The target is a cyclic nucleotide-binding domain-containing protein from Rhodospirillales, with this sequence: MLKFLDRRVVKSGDTIFKEGDAGDQAFVVQAGTVELCKSGQPFAELGPNTIFGEMALIDGAPRMATARAKTEVTLIVVPRAMLDKKLRGVDPFVTRLLSILVQNVRSMATRL

The starting design was a 74-residue minibinder: EIKIITAFPFVSSLMKFARKTKNPTEKIQIIRLALSIVIAPVIFDDDDEEEFLEFLSNSPELRRFLRRARRRRQ

Predicted structure:
């Protein structure tokens, strides 16, 4: 269903979301490069077909990092309602595993 | 601390590798890879095969994991 989701073009240098924001969308990179930063320090570059922004939707906590367009990017927007619907349809073990993995990423991010 | 996830052997292997990794940035990348492995099939459904295949082409380990997951659902 990604082909039916909204696309968003973000100019090079623009912020997609900021560390500490509430999150209501996840994203798939369709084109370009996204940079993740924690406390002003870059720690990841994300290329096409990379999923990001999902952690806030999984656990309801604020954005762990700032996402910024390193080049011009095209994003496929995954709304919270769509992700929630898909997650209700999976084995509850999958949802629990996702929560554990998100907790681990957040815990390690406090060390950056 | 990193908890060992035993229900997905490939994810468990990644988490064991992350525990041995000392660099915080590298550790986060390994754990993020594990997270991507679990959520990719939720986001890339049957209609998104080209995007799913391109995601797989960037990670041989992920291709192996997802192939196992699909066979179990058969």
């Amino acid at each position: 269903m990604l082909k039916f989701l909204d696309r968003r073009v973000v100019k090079s240098g623009d912020t997609i979301f900021k560390e500490g924001d509430a999150g209501d969308q996840a994203f798939v990179v369709q084109a370009g490069t996204v940079e993740l930063c924690k406390s002003g320090q870059p720690f990841a570059e994300l290329g096409p077909n990379t999923i990001f922004g999902e952690m806030a939707l999984i656990d309801g906590a604020p954005r762990m990092a700032t996402a910024r367009a390193k080049t011009e990017v095209t994003l496929i927007v995954v709304p919270r309602a769509m992700l929630d619907k898909k997650l209700r349809g999976v084995d509850p073990f999958v949802t629990r595993l996702l929560s554990i993995l998100v907790q681990n990423v957040r815990s390690m991010a406090t060390r950056l | 601390e990193i908890k060992i996830i035993t229900a997905f052997p490939f994810v468990s292997s990644l988490m064991k590798f992350a525990r041995k990794t000392k660099n915080p940035t590298e550790k986060i990348q390994i754990i993020r890879l594990a997270l991507s492995i679990v959520i990719a099939p939720v986001i890339f459904d049957d209609d998104d095969e080209e995007e799913f295949l391109e995601f797989l082409s960037n990670s041989p380990e992920l291709r192996r994991f997802l192939r196992r997951a699909r066979r179990r659902r058969q």

The site was largely hydrophobic. The binder's second helix lay along target helix residues L97, L98, L101, V102, V105 and M108 and reached strand residues F43 and I51. Its first helix met target F93 and L101, while the following stretch from binder F44 onward approached target M1, L2 and N49. All structures and binding changes here come from computational modelling of the interfaces, not from measurement. Each trial was compared with the baseline, the best design up to that point.

Trial 1, K3E/A40V/E51K/E54K, left predicted affinity about unchanged. Binder E51 had touched target L2 and binder E54 had touched target N49, whereas neither lysine held a lasting contact. Position 3 stayed off the interface, and V40, like alanine, only grazed target I51. The lost glutamate contacts were apparently dispensable or offset by shifts elsewhere. The starting design remained the baseline.

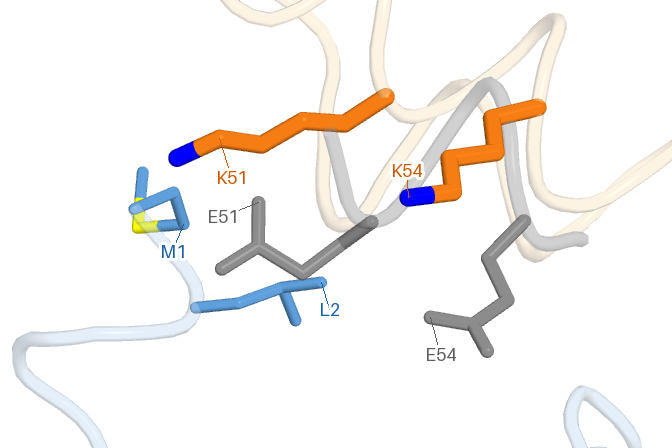
Binder E51K/E54K near target M1 and L2, with the old binder overlaid on the new pose, old side chains gray, new ones orange and target residues blue. Only one of the repeated predictions is pictured each time, with dashes for its possible hydrogen bonds; some don't hold up in repeat predictions, and the text doesn't count them.

In trial 2, M15L/V38L/A40L/I43L was favored by the calculation. Binder L40 rested against target I51, which alanine had scarcely reached, and L43 traded I51 for target L2 and V78. L38 met target V94, L97 and L98, where valine had met L97, L98 and L101. L15 kept target L101 but dropped N104. The leucines plausibly filled this nonpolar surface better, though their individual shares are unknown. All four were carried into the new baseline.

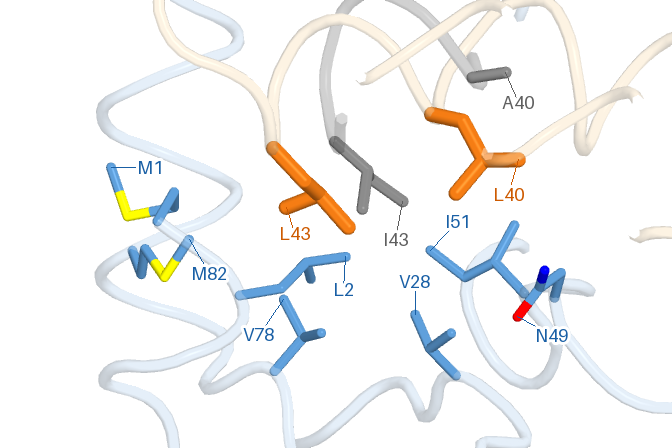
Binder I43L/A40L among target L2, V28, I51 and V78.

With L38E/L43I/F55M/E61D in trial 3, predicted affinity fell sharply. Binder E38 kept only target L97, placing a carboxylate on a surface that offered it no charged partner. I43 lost the leucine's firm hold on target L2 and V78. In the third helix, M55 still touched target N49 but lost the phenylalanine's contacts with L2 and V28 and its backbone hydrogen bond to N49. Position 61 stayed marginal.

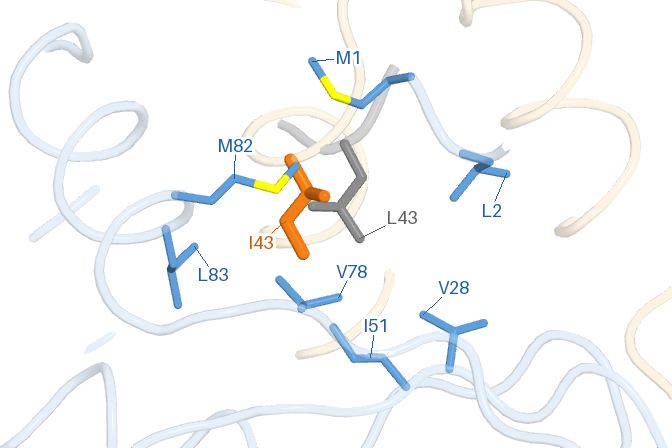
Binder L43I near target L2, V78, M82 and L83.

Trial 4, F8Y/Q29N/R32G/L40A, was strongly disfavored by the calculation. The variant could not be placed reliably, so only the old contacts are informative. Binder F8 had met target F93, Q29 had hydrogen-bonded to the target F43 backbone, and L40 had covered target I51. R32 had lain against target L46 and bonded to the I51 backbone. Glycine can supply neither of the arginine's side-chain interactions, making R32G a plausible contributor.

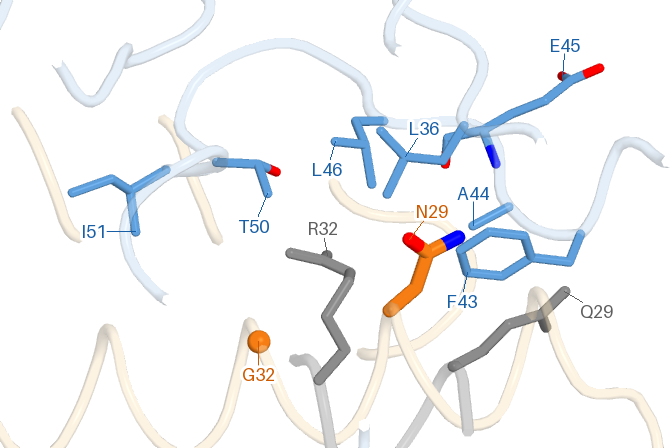
Binder R32G/Q29N near target F43, L46 and I51, with the variant overlaid on the earlier pose.

Trial 5 introduced P24L/I31V/S36G, and predicted affinity rose. Binder P24 had made no lasting contact, but leucine reached target M108, R111 and L112, extending the interface at the start of the second helix. V31 kept the isoleucine's partners, target V105 and M108. G36 gave up the serine's hydrogen bond to the target I51 backbone, while binder R32 gained target L36 and V105. Added nonpolar contact may have outweighed the lost bond. This design became the baseline.

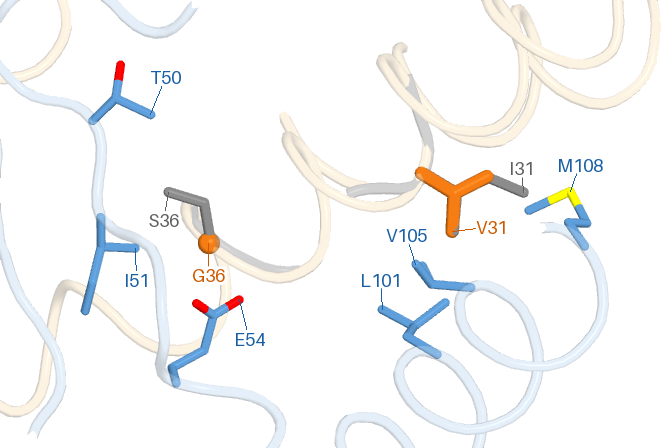
Binder I31V/S36G with target I51, E54, V105 and M108.

The variant of trial 6, L38Y/I39V/L43I, was expected to be a weaker binder. Binder I39 had nestled among target I51, E54, I58, L83, L87 and L98, but valine, one carbon smaller, retained only E54 and probably left the pocket underfilled. Y38 exchanged target V94 for L101. I43 kept target L2 and V78 and added L5, so its contacts offered no evident reason for the decline.

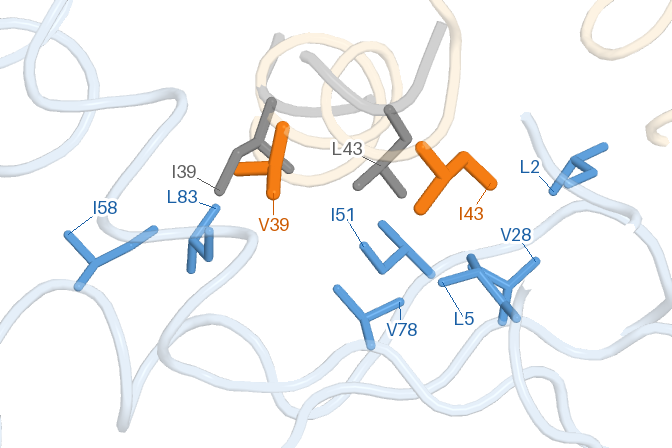
Binder L43I/I39V near target L2, L5, I58, V78 and L83.

L24K/G36S/L38I, in trial 7, lowered predicted affinity greatly. Binder K24 lost target M108 and only brushed R111 and L112, perhaps because its positive charge sat poorly near the arginine. I38 lost target V94. S36 restored the hydrogen bond to the target I51 backbone, but that did not rescue the combination, and binder R32 lost target L36 and V105.

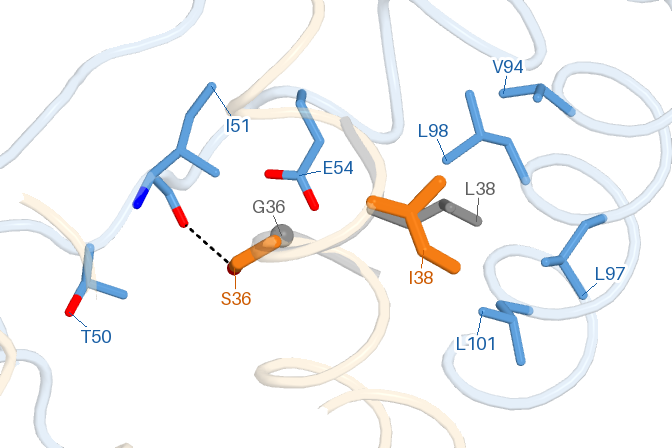
Binder L38I/G36S with target I51, E54, V94, L97 and L98.

In trial 8, the calculation strongly disfavored E1D/L38F/L40I/D45F. Binder F38 swapped target V94 for L101, as tyrosine had, and neighbouring I39 lost target I51 and L83. A rigid ring may have altered how the helix was seated. I40 retained target I51, while positions 1 and 45 made little or no contact either way.

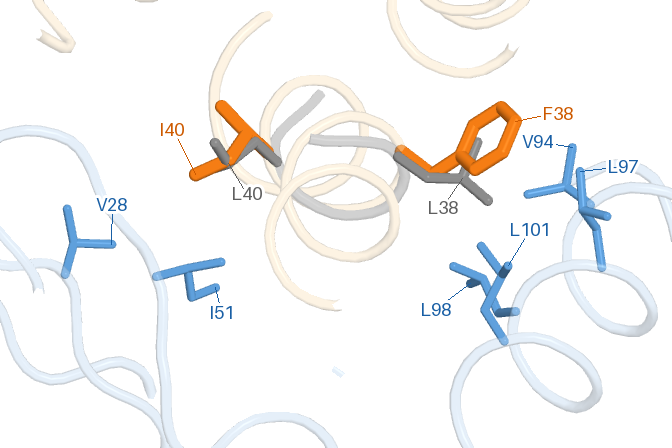
Binder L38F/L40I with target I51, V94, L97, L98 and L101.

Trial 9, L38W/L40K/V42W, was expected to be a much weaker binder, and no dependable complex emerged. Binder L38 had met target V94, L97 and L98, V42 had met target K86, and L40 had covered target I51. Two tryptophans a helical turn apart may have crowded the interface, and lysine put a charge where a nonpolar contact had been.

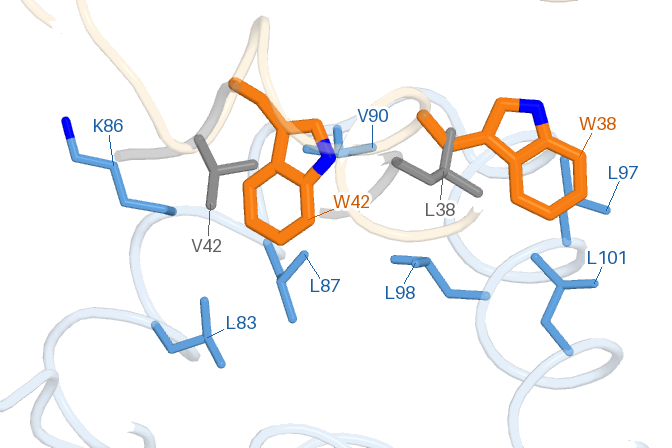
Binder L38W/V42W near target K86, L87, L97 and L98, with the variant overlaid on the earlier pose.

Predicted affinity fell with L38M/V42I/N58H in trial 10. Binder M38, though flexible and nonpolar, lost target V94. H58 lost the backbone hydrogen bond that position 58 had made to target N49. I42 kept target K86 and added L87, but that did not make up for the other changes. Hydrophobicity alone seemed insufficient to reproduce the leucine's fit.

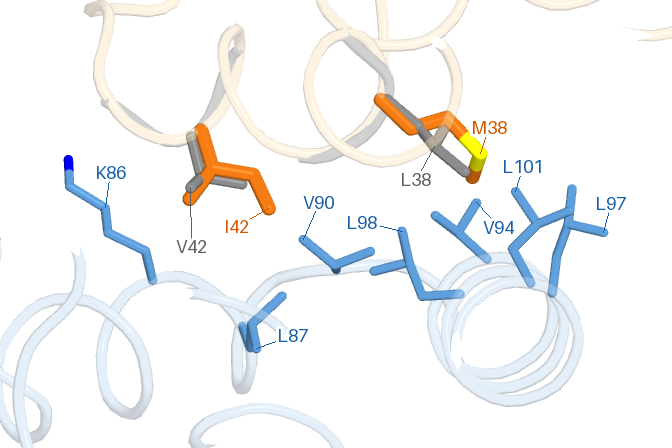
Binder L38M/V42I near target K86, L87, V94, L97 and L98.

Trial 11 tested L24P/V31I/L38I and gave a large drop in predicted affinity. Binder P24 merely skimmed target L112, surrendering the patch that leucine had covered. I31 added target L101, but I38 again lacked target V94, and binder I39 lost target I51, L83 and L87. Isoleucine branches closer to the backbone than leucine, which may have disturbed this stretch, though the reversions at 24 and 31 confound that reading.

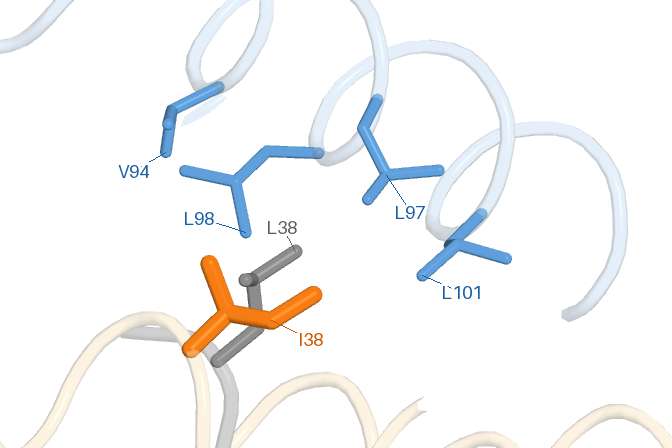
Binder L38I facing target V94, L97, L98 and L101.

L35Y/L38K/D45S, in trial 12, was heavily disfavored by the calculation, which left the binding geometry uncertain. Binder L35 had sat centrally against target E54, M55, L98, L101 and V102, where tyrosine may have been too bulky. K38 brought charge to the leucine's nonpolar patch. D45 had hardly touched target M1, so its replacement seemed a less likely cause.

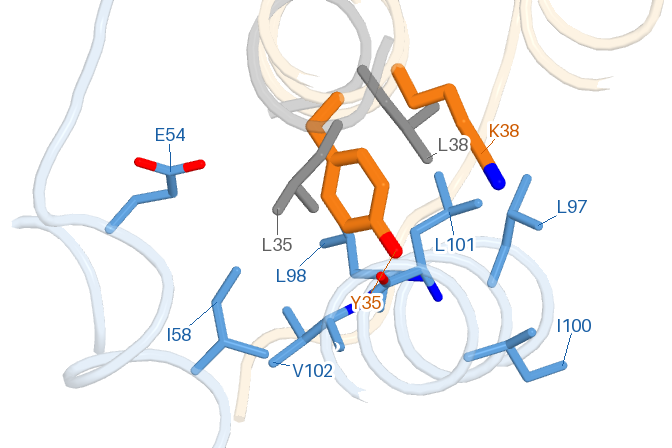
Binder L35Y/L38K near target E54, L97, L98, L101 and V102, with the variant overlaid on the earlier pose.

For I4D/F55S/E61L in trial 13, predicted affinity fell steeply. Binder I4 had rested on target V90 and V94, and aspartate held neither. S55 retained target N49 but lost L2, V28 and the backbone hydrogen bond. Position 61 went from marginal contact to none that lasted. Stripping nonpolar side chains from two separate patches probably accounted for the decline.

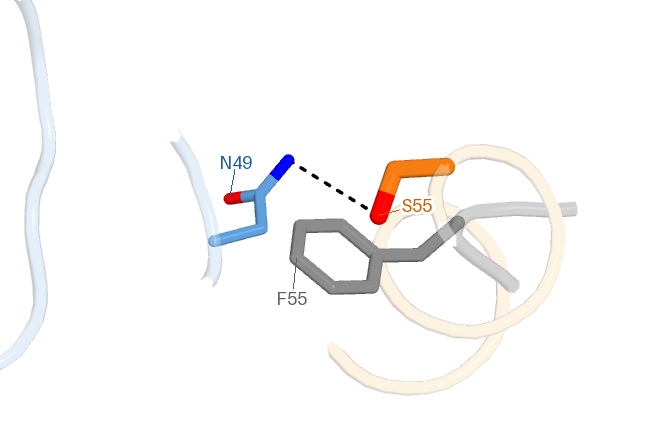
Binder F55S beside target N49, with the old binder overlaid on the new pose.

Trial 14, F8N/I28L/F55T, was also expected to bind much more weakly. Binder N8 lost the aromatic contact with target F93, and T55, like serine, touched only target N49. L28 kept target F43, M108 and L112 and added V105 and A109. Those gains apparently could not compensate for replacing two phenylalanines with small polar residues.

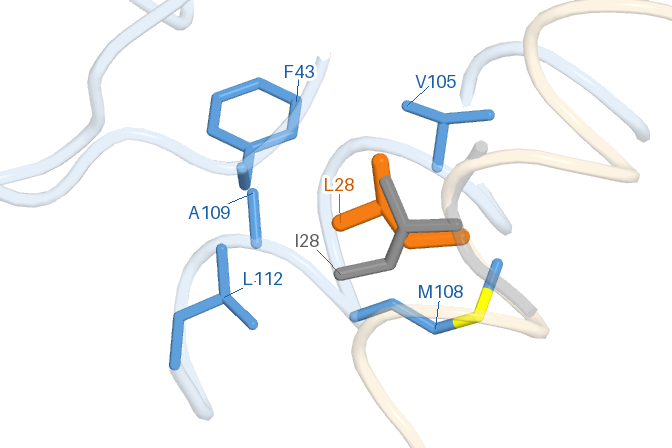
Binder I28L among target F43, V105, M108, A109 and L112.

In trial 15, K27L/L38Q/L43I was strongly disfavored, and the calculation found no trustworthy placement. Binder K27 had touched target M108, and L43 had met target L2 and V78. Q38 introduced a polar amide at the position facing target V94, L97 and L98. That mismatch is a reasonable suspect, although there were no reliable new contacts to check it against.

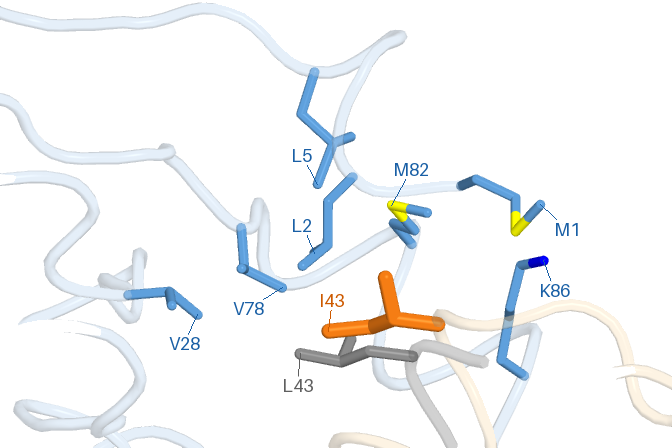
Binder L43I near target L2, V78 and M82.

Trial 16 combined F8Y/L35I/N58G/S59Y, and predicted affinity dropped substantially. Binder I35 lost target L98, G58 lost the backbone hydrogen bond to target N49, and unchanged L38 lost target V94. Y8 kept target F93 and added V94, while Y59 gained firmer contact with N49. The new aromatic contacts may have mattered less than the loosened fit of the second helix.

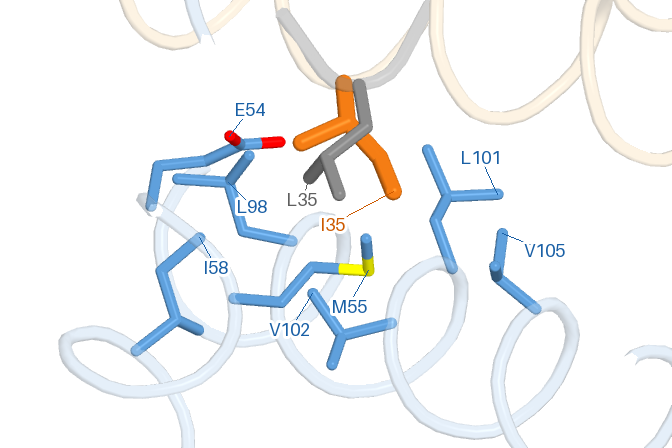
Binder L35I with target E54, M55, L98, L101 and V102.

The calculation strongly disfavored F8I/D45F/F55L in trial 17. Binder I8 scarcely reached target F93, and L55 held none of the phenylalanine's partners, target L2, V28 and N49. F45 found no lasting contact where aspartate had grazed target M1. Both lost phenylalanines had nonpolar substitutes, suggesting that ring size and shape mattered at one or both positions.

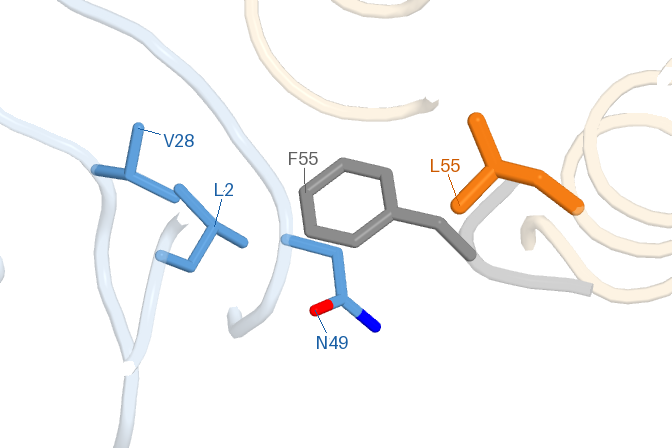
Binder F55L near target L2, V28 and N49.

Trial 18, L33A/L35I/I39V/S59Y, was expected to be a weaker binder. Binder I35 again lost target L98, and V39 retained only L98 from the isoleucine's pocket. Position 33 stayed off the interface. Y59 gained target N49 and T50, but binder F55 lost target V28 and its hydrogen bond to N49. Even conservative replacements seemed to loosen the central helix's fit.

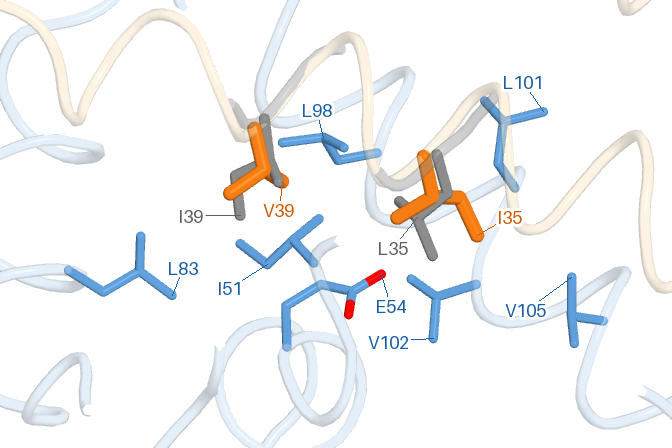
Binder L35I/I39V with target I51, E54, L83, L98 and V102.

With L24Y/I28F/Q29N in trial 19, predicted affinity was essentially level. Binder Y24 kept the leucine's partners and added a hydrogen bond to the target M108 backbone. F28 added target M64, V105 and A109, and N29 preserved the bond to the target F43 backbone while losing A44. This end accommodated larger rings, but losses at binder V31, R32 and L35 may have cancelled the gains. The baseline stood.

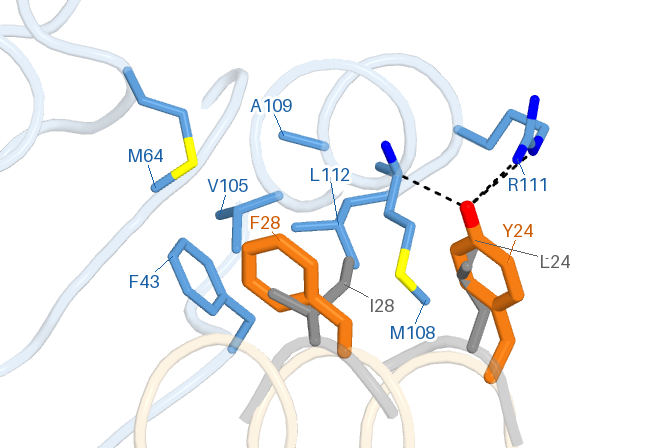
Binder I28F/L24Y with target F43, M64, M108, R111 and L112.

The best design overall came from trial 5 and carried M15L/P24L/I31V/S36G/V38L/A40L/I43L. It had a confidently modelled interface and was expected to be a much stronger binder than the starting design.

Its sequence was: EIKIITAFPFVSSLLKFARKTKNLTEKIQIVRLALGILILPVLFDDDDEEEFLEFLSNSPELRRFLRRARRRRQ

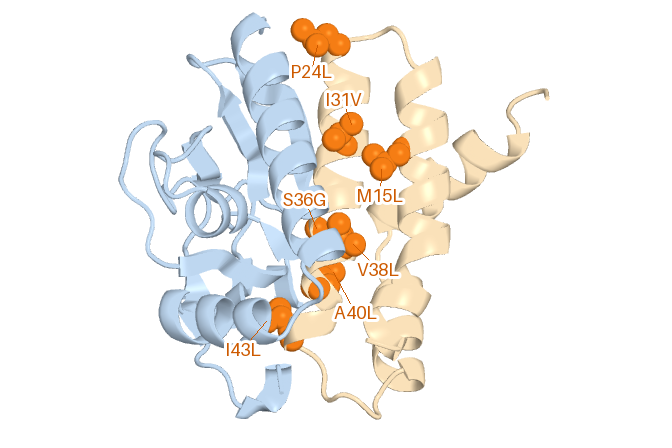
The final complex, with the target pale blue, the binder pale orange and side chains differing from the start shown as orange spheres.

For this target, the predictions favored a closely fitted aliphatic face on the binder's second helix: L35 against target M55, L98, L101 and V102, L38 against V94, L97 and L98, and I39 in the pocket lined by I58, L83 and L87. Binder L40 and L43 extended that face to target I51, L2 and V78. At the other end, leucine or tyrosine at binder 24 covered target M108 and L112, with a hydrophobic residue at 28 beside target F43. Binder I4, F8 and F55 supplied flanking nonpolar contacts, while Q29, R32 and N58 provided hydrogen bonds.

The predictions argued against polar or charged residues at binder 4, 8, 38 and 55, against shrinking I39 or R32, and against losing either flanking phenylalanine. Every variant that replaced L35 or L38 was disfavored, even with nonpolar substitutes. Because replacements always came in groups, these preferences remain inferences, but together they suggest that this surface rewards matching side-chain shape more than added bulk.